# Side-chain changes in a minibinder against a Halieaceae fasciclin

The binder covers a largely hydrophobic surface on a fasciclin from Halieaceae. Leucine, isoleucine, proline and alanine residues from the target's helices and loops form this patch, alongside acidic side chains, asparagines and exposed backbone groups.

Target sequence, which may be one domain of the protein: MKNKLSIAIASAALAVGLSTGAQAASFSECTSTNLANFDGTIVDAAVATPALSTLVDAVTAAGLGDALATTDNITVYAPTNDAFAALPAPLLDAALADTELLTGILTYHVSTGHQDPRKFAGSVAVARDTLQGQNVYFTRSGGEARVNNAVVTCEGVRASNGIVWVIDSVLLPNL

Starting binder, 64 residues: DFKEIIEEAFEEMKEFLEENFPEYPPDFEEVFEELEKGMENLDPRELLIFFMRMWQEMYRAARR

All structures here are computed, and every binding outcome is a prediction drawn from a modeled interface rather than a measurement.

Binder helix 1 lies against target P90, L91 and A94. Helix 3 supplies the remaining contacts, running from target D98 and E100 across the hydrophobic patch to A86 and N149. Each candidate is made from, and compared with, the current lead, which is initially the starting binder.

## 1. R to H at position 45

Predicted binding with R to H at position 45 resembles that of the current lead. On helix 3, R45 forms salt bridges with target D98 and E100 and rests against L101. H45 still touches all three and hydrogen-bonds to D98, which may compensate for the lost salt bridges. The lead is unchanged.

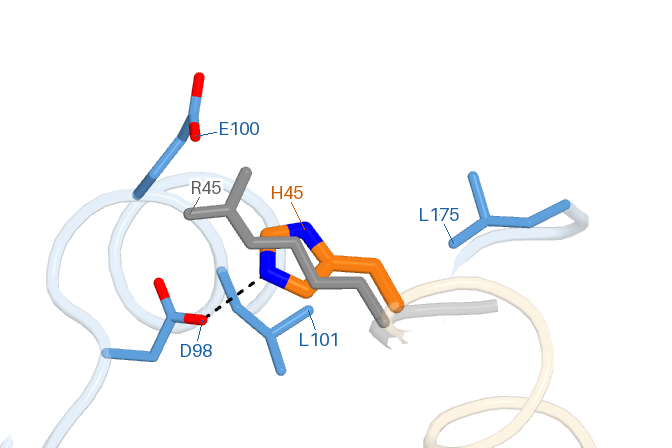
R to H at position 45, with the old side chain in gray, the new one in orange and target D98, E100, L101 and L175 in blue. Dashes in these pictures mark polar contacts in a single prediction; the text follows the consensus of the predictions, so the two can differ.

## 2. R to V at position 45

With the current lead as the baseline, R to V at position 45 lowers predicted affinity. Valine is short and nonpolar, so it cannot reproduce the salt bridges to target D98 and E100. That explanation is tentative, because the candidate has no reliably modeled placement on the target. R45 stays.

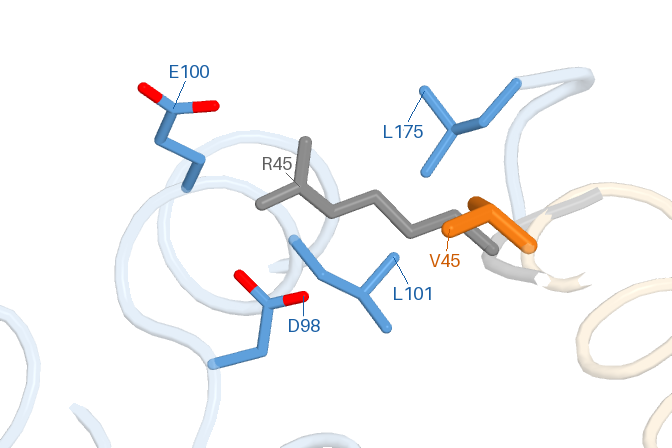
R to V at position 45, with target D98, E100, L101 and L175.

## 3. Changes at positions 45, 53 and 64

Three changes are made: R to H at position 45, R to K at position 53 and R to Q at position 64. The predicted outcome for binding is an improvement, and all three enter the current lead.

H45 again trades the salt bridges for a hydrogen bond to target D98. K53, on helix 3, preserves the hydrogen bonds to target N174 and the L172 backbone, though it no longer packs against N174. Position 64, in a loop, has no lasting target contact either way. Since H45 alone is neutral, the gain presumably involves the other changes or the combination, but the contacts do not explain it.

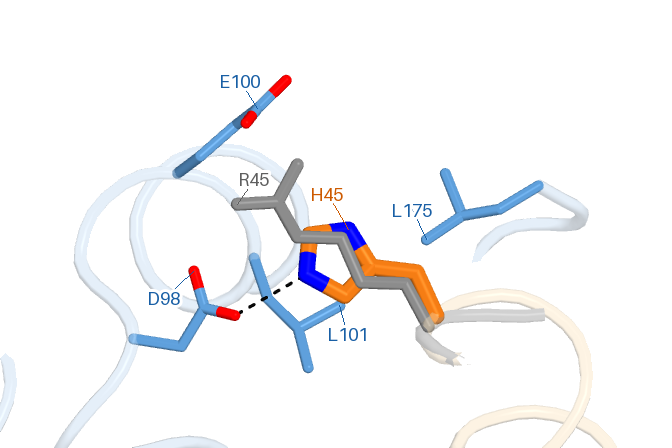
R to H at position 45, beside target D98, E100, L101 and L175.

## 4. E to A at position 12

Relative to the current lead, a candidate with E to A at position 12 is expected to bind about the same. E12 on helix 1 leans against target P90, whereas the shorter alanine makes no consistent contact. This interaction therefore appears dispensable. The lead keeps E12.

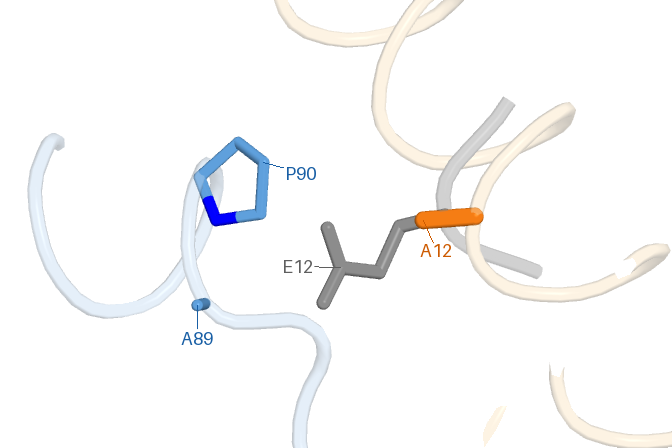
E to A at position 12, with target A89 and P90.

## 5. M to Q at position 52

The change M to Q at position 52 is flagged for a large predicted affinity loss. M52, midway along helix 3, sits among target L87, L91 and L172. Glutamine is similar in length, but its amide would be costly to bury among leucines that offer no side-chain hydrogen bonds. This is a plausible cause, although no dependable bound arrangement emerges. M52 stays.

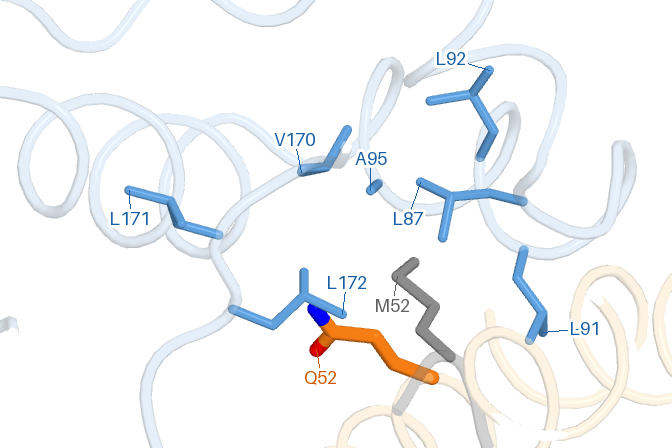
M to Q at position 52, overlaid on the earlier design's pose, with target residues including L87, L91 and L172.

## 6. H to F at position 45

Modeled binding with H to F at position 45 trails that of the current lead. Phenylalanine keeps the contact with target L101 but loses those with D98 and E100, including the hydrogen bond. Together with the arginine and valine results, this suggests that the acidic pair favors a polar partner. H45 is retained.

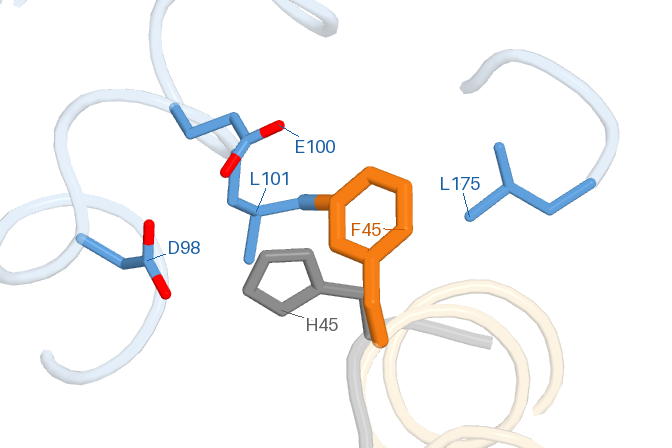
H to F at position 45, with target D98, E100, L101 and L175.

## 7. Changes at positions 12 and 56

Against the current lead, E to I at position 12 with Q to R at position 56 lowers computed affinity. I12 maintains the contact with target P90. On helix 3, R56 keeps glutamine's hydrogen bond to the target V170 backbone but loses its packing against L87. Binder K53 also loses its bond to the target L172 backbone, while binder R60 gains one to target S169. The larger arginine may unsettle this region, though neither change is tested alone. Neither is kept.

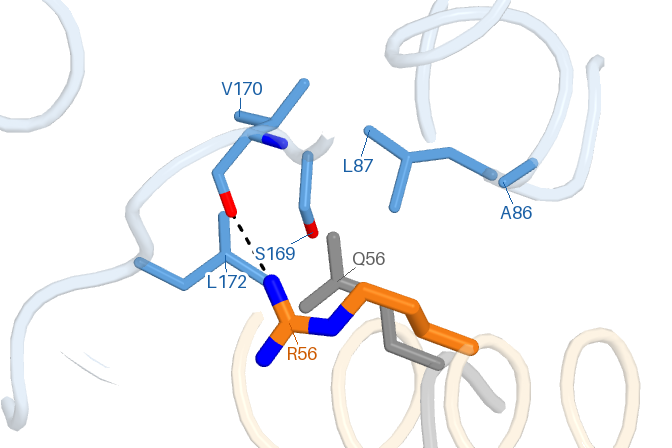
Q to R at position 56, with target A86, L87, S169, V170 and L172.

## 8. Changes at positions 46 and 55

Helix 3 receives E to N at position 46 and W to Y at position 55. The predicted result is a decline in binding. N46 touches target L175, as the glutamate does. Y55 lies against target A86, L87 and P88 but lacks the hydrogen bond from tryptophan to the A86 backbone. Losing that bond may matter, although N46 could also contribute. The lead is unchanged.

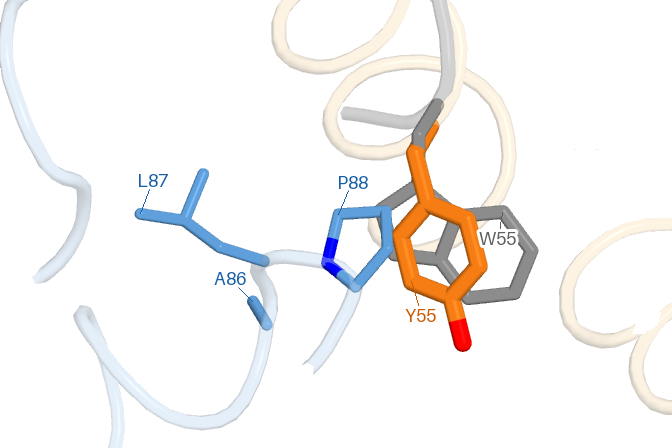
W to Y at position 55, with target A86, L87 and P88.

## 9. Changes at positions 38, 46 and 55

Relative to the current lead, a candidate with G to N at position 38, E to K at position 46 and W to H at position 55 is predicted to bind worse. Position 38, on helix 2, stays out of the interface, and K46 still touches target L175. H55 preserves the bond to the target A86 backbone and the P88 contact but no longer reaches L87. Binder R60 gains a hydrogen bond to target S169. The smaller ring may cover too little surface, but its effect cannot be separated from the other changes. None is carried forward.

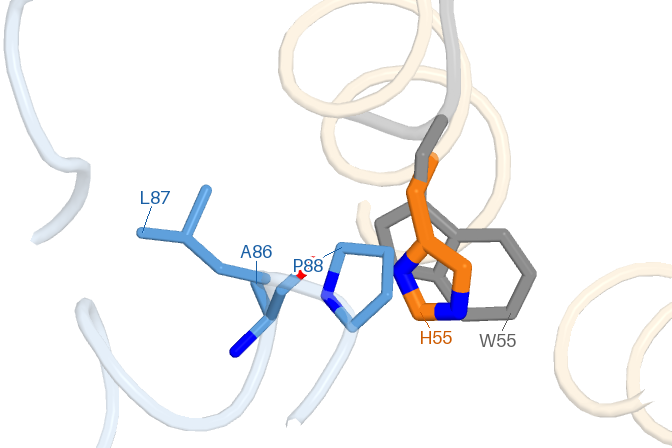
W to H at position 55, with target A86, L87 and P88.

## 10. E to S at position 57

For E to S at position 57, the prediction points to little effect on affinity. E57 on helix 3 hydrogen-bonds to target N149, and serine gives up that contact. The bond seems to add little, perhaps because water can satisfy both partners. The lead keeps E57.

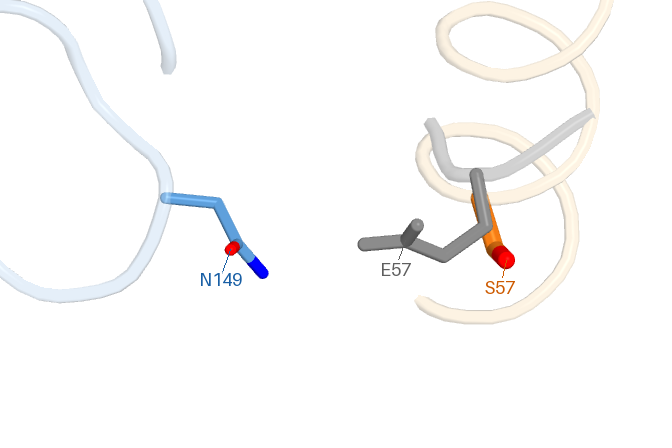
E to S at position 57, with target N149.

## 11. Changes at positions 12 and 48

With E to I at position 12 and L to I at position 48, predicted binding surpasses that of the current lead. The contact partners stay the same: target P90 for position 12, and target L101 for position 48 on helix 3. Isoleucine may suit the nonpolar proline ring better than glutamate does, or its branching may fit better against L101. Neither change can be credited individually, and both join the lead.

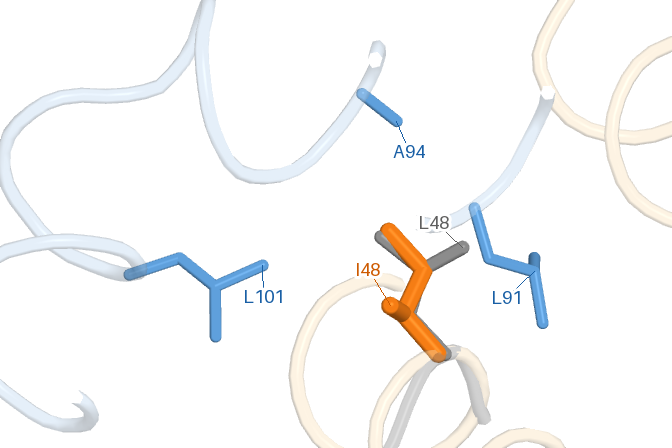
L to I at position 48, with target L91, A94 and L101.

## 12. Changes at positions 48, 51 and 56

With the current lead as the baseline, I to A at position 48, F to N at position 51 and Q to H at position 56 together lower predicted affinity sharply. In the lead, I48 meets target L101, F51 meets L91, and Q56 touches L87 and L172 while bonding to the V170 backbone. The candidate cannot be placed with confidence, so its contacts are unknown. Stripping hydrophobic bulk from helix 3 is a likely contributor. All three changes are dropped.

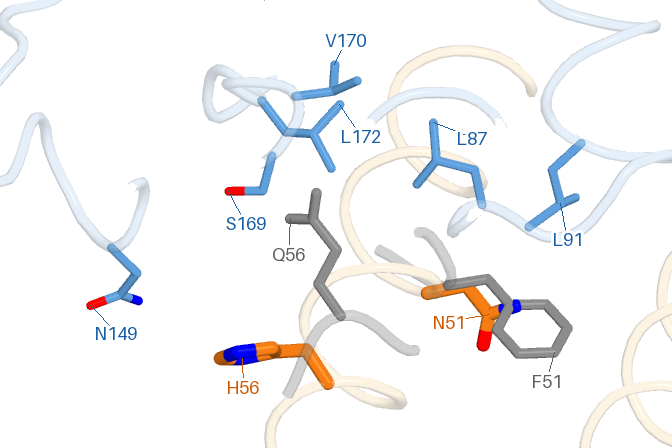
Q to H at position 56 and F to N at position 51, overlaid on the earlier design's pose, with target residues including L87, L91, V170 and L172.

## 13. Changes at positions 6, 53 and 59

This candidate carries I to T at position 6, K to E at position 53 and Y to D at position 59. The computed outcome for binding is a steep decline. E53 still touches target L172 but, lacking a side-chain donor, loses the bonds to that residue's backbone and to N174. T6 on helix 1 gives up a marginal contact with target L91, and D59 on helix 3 only grazes target A86, against which tyrosine packs. The lost hydrogen bonds are a reasonable suspect, though not an isolated one. The lead stands.

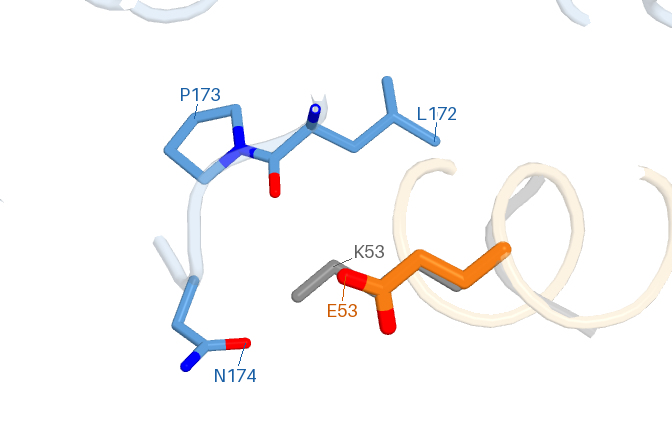
K to E at position 53, with target L172, P173 and N174.

## 14. I to M at position 48

Compared with the current lead, I to M at position 48 is expected to give similar binding. Methionine keeps the contact with target L101 and also reaches L91, A94 and A95, while binder W55 picks up target L87. The wider contact brings no evident benefit, possibly because ordering a flexible side chain has a cost. I48 stays.

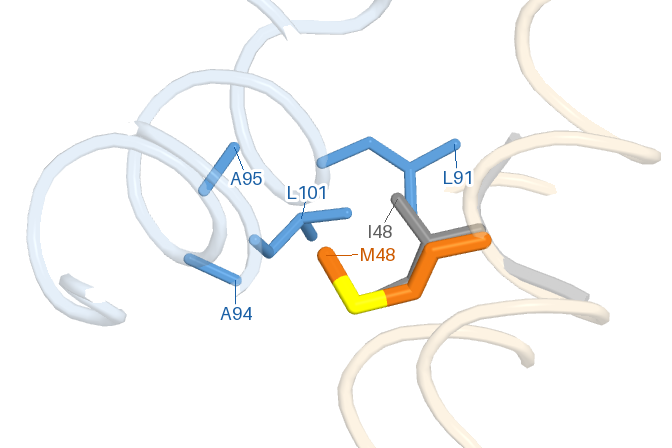
I to M at position 48, with target L91, A94, A95 and L101.

## 15. W to L at position 55

The change W to L at position 55 is flagged for a large loss of modeled affinity. Leucine still touches target P88 but cannot hydrogen-bond to the A86 backbone, and a bond gained between binder E57 and target N149 does not make up the difference. This single change shows that W55 matters, and it is retained. The tyrosine and histidine candidates are consistent with a need for both its broad ring and its NH donor.

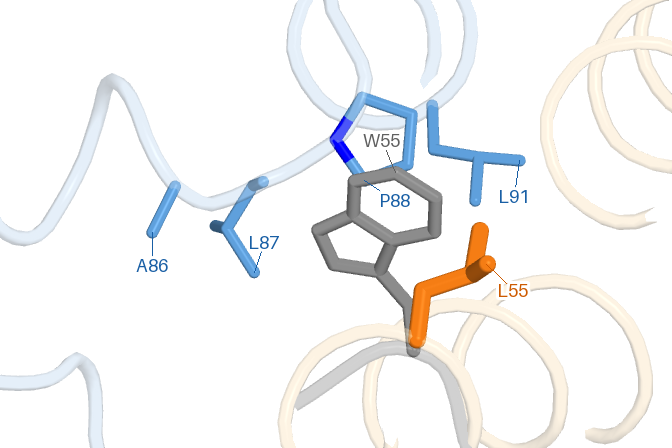
W to L at position 55, with target A86, L87, P88 and L91.

## 16. Changes at positions 8, 52 and 53

With E to D at position 8, M to A at position 52 and K to D at position 53, predicted binding falls far behind that of the current lead. D8 on helix 1 keeps its contact with target P90. A52 scarcely reaches target L87, L91 and L172, and D53 loses the hydrogen bonds to L172 and N174. Contacts gained from binder I12 to target P88 and from binder E57 to target N149 do not compensate. Earlier candidates implicate positions 52 and 53, but their shares here are unresolved. The lead is unchanged.

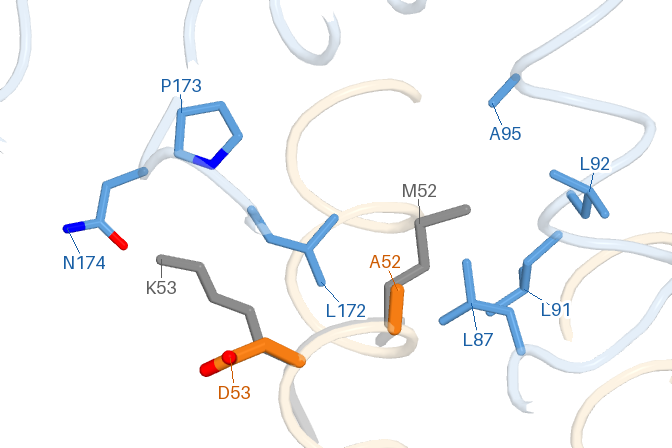
M to A at position 52 and K to D at position 53, with target residues including L87, L91, L172 and N174.

## 17. A to E at position 61

Taking the current lead as the baseline, A to E at position 61 raises predicted affinity. Neither residue makes a persistent target contact from this site near the end of helix 3, so the contacts do not explain the gain. An effect on charge balance or helix stability is possible. E61 is carried forward.

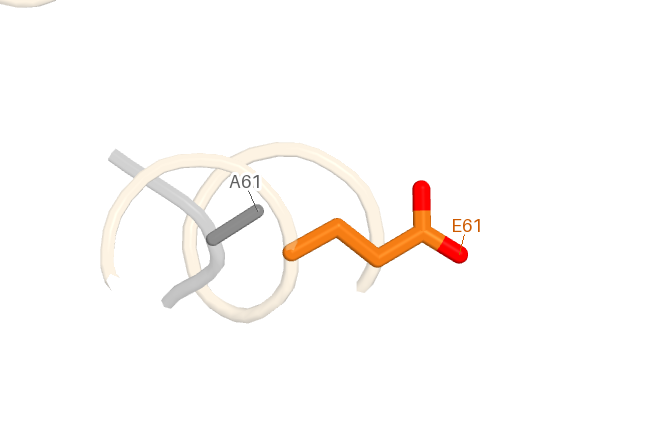
A to E at position 61, with no target residue near enough to be drawn.

## The resulting design and the target's preferences

Candidate 17 is the best design overall, with a confidently modeled interface and far better predicted binding than the start. It differs from the starting binder by I12, H45, I48, K53, E61 and Q64.

Final sequence: DFKEIIEEAFEIMKEFLEENFPEYPPDFEEVFEELEKGMENLDPHELIIFFMKMWQEMYREARQ

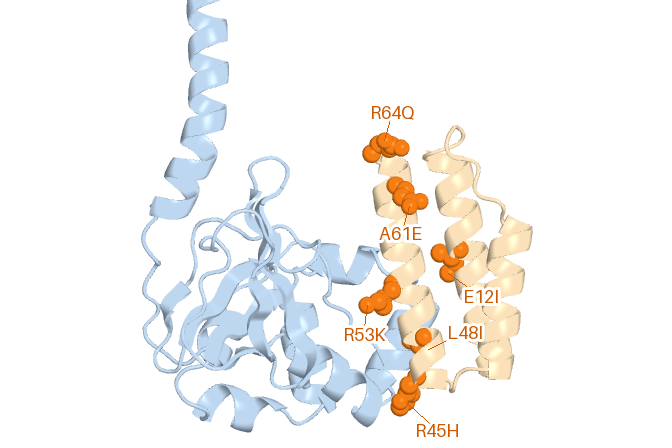
The final complex, with the target in pale blue, the binder in pale orange and side chains that differ from the start as orange spheres.

The predictions favor a hydrophobic face on binder helix 3. The clearest requirements are M52, among target L87, L91 and L172, and W55, which covers target P88 and bonds to the A86 backbone. Binder I48, I49 and F51 extend that face, with methionine tolerated at position 48. On helix 1, I5, E8, A9 and I12 gather around target P90.

Around this core, the predictions favor hydrogen-bond donors: histidine or arginine at position 45 for target D98, and lysine at position 53 for target N174 and the L172 backbone. Glutamine at position 56 suits the target V170 backbone while also packing against L87. Glutamate is preferred to alanine at position 61, for reasons that remain unclear.

They disfavor a polar residue at position 52, leucine in place of W55 and nonpolar residues at position 45. On the weaker evidence of combined changes, they also argue against acidic residues at position 53, smaller rings at position 55, replacing Q56 and shrinking the hydrophobic side chains at positions 48, 51 and 52.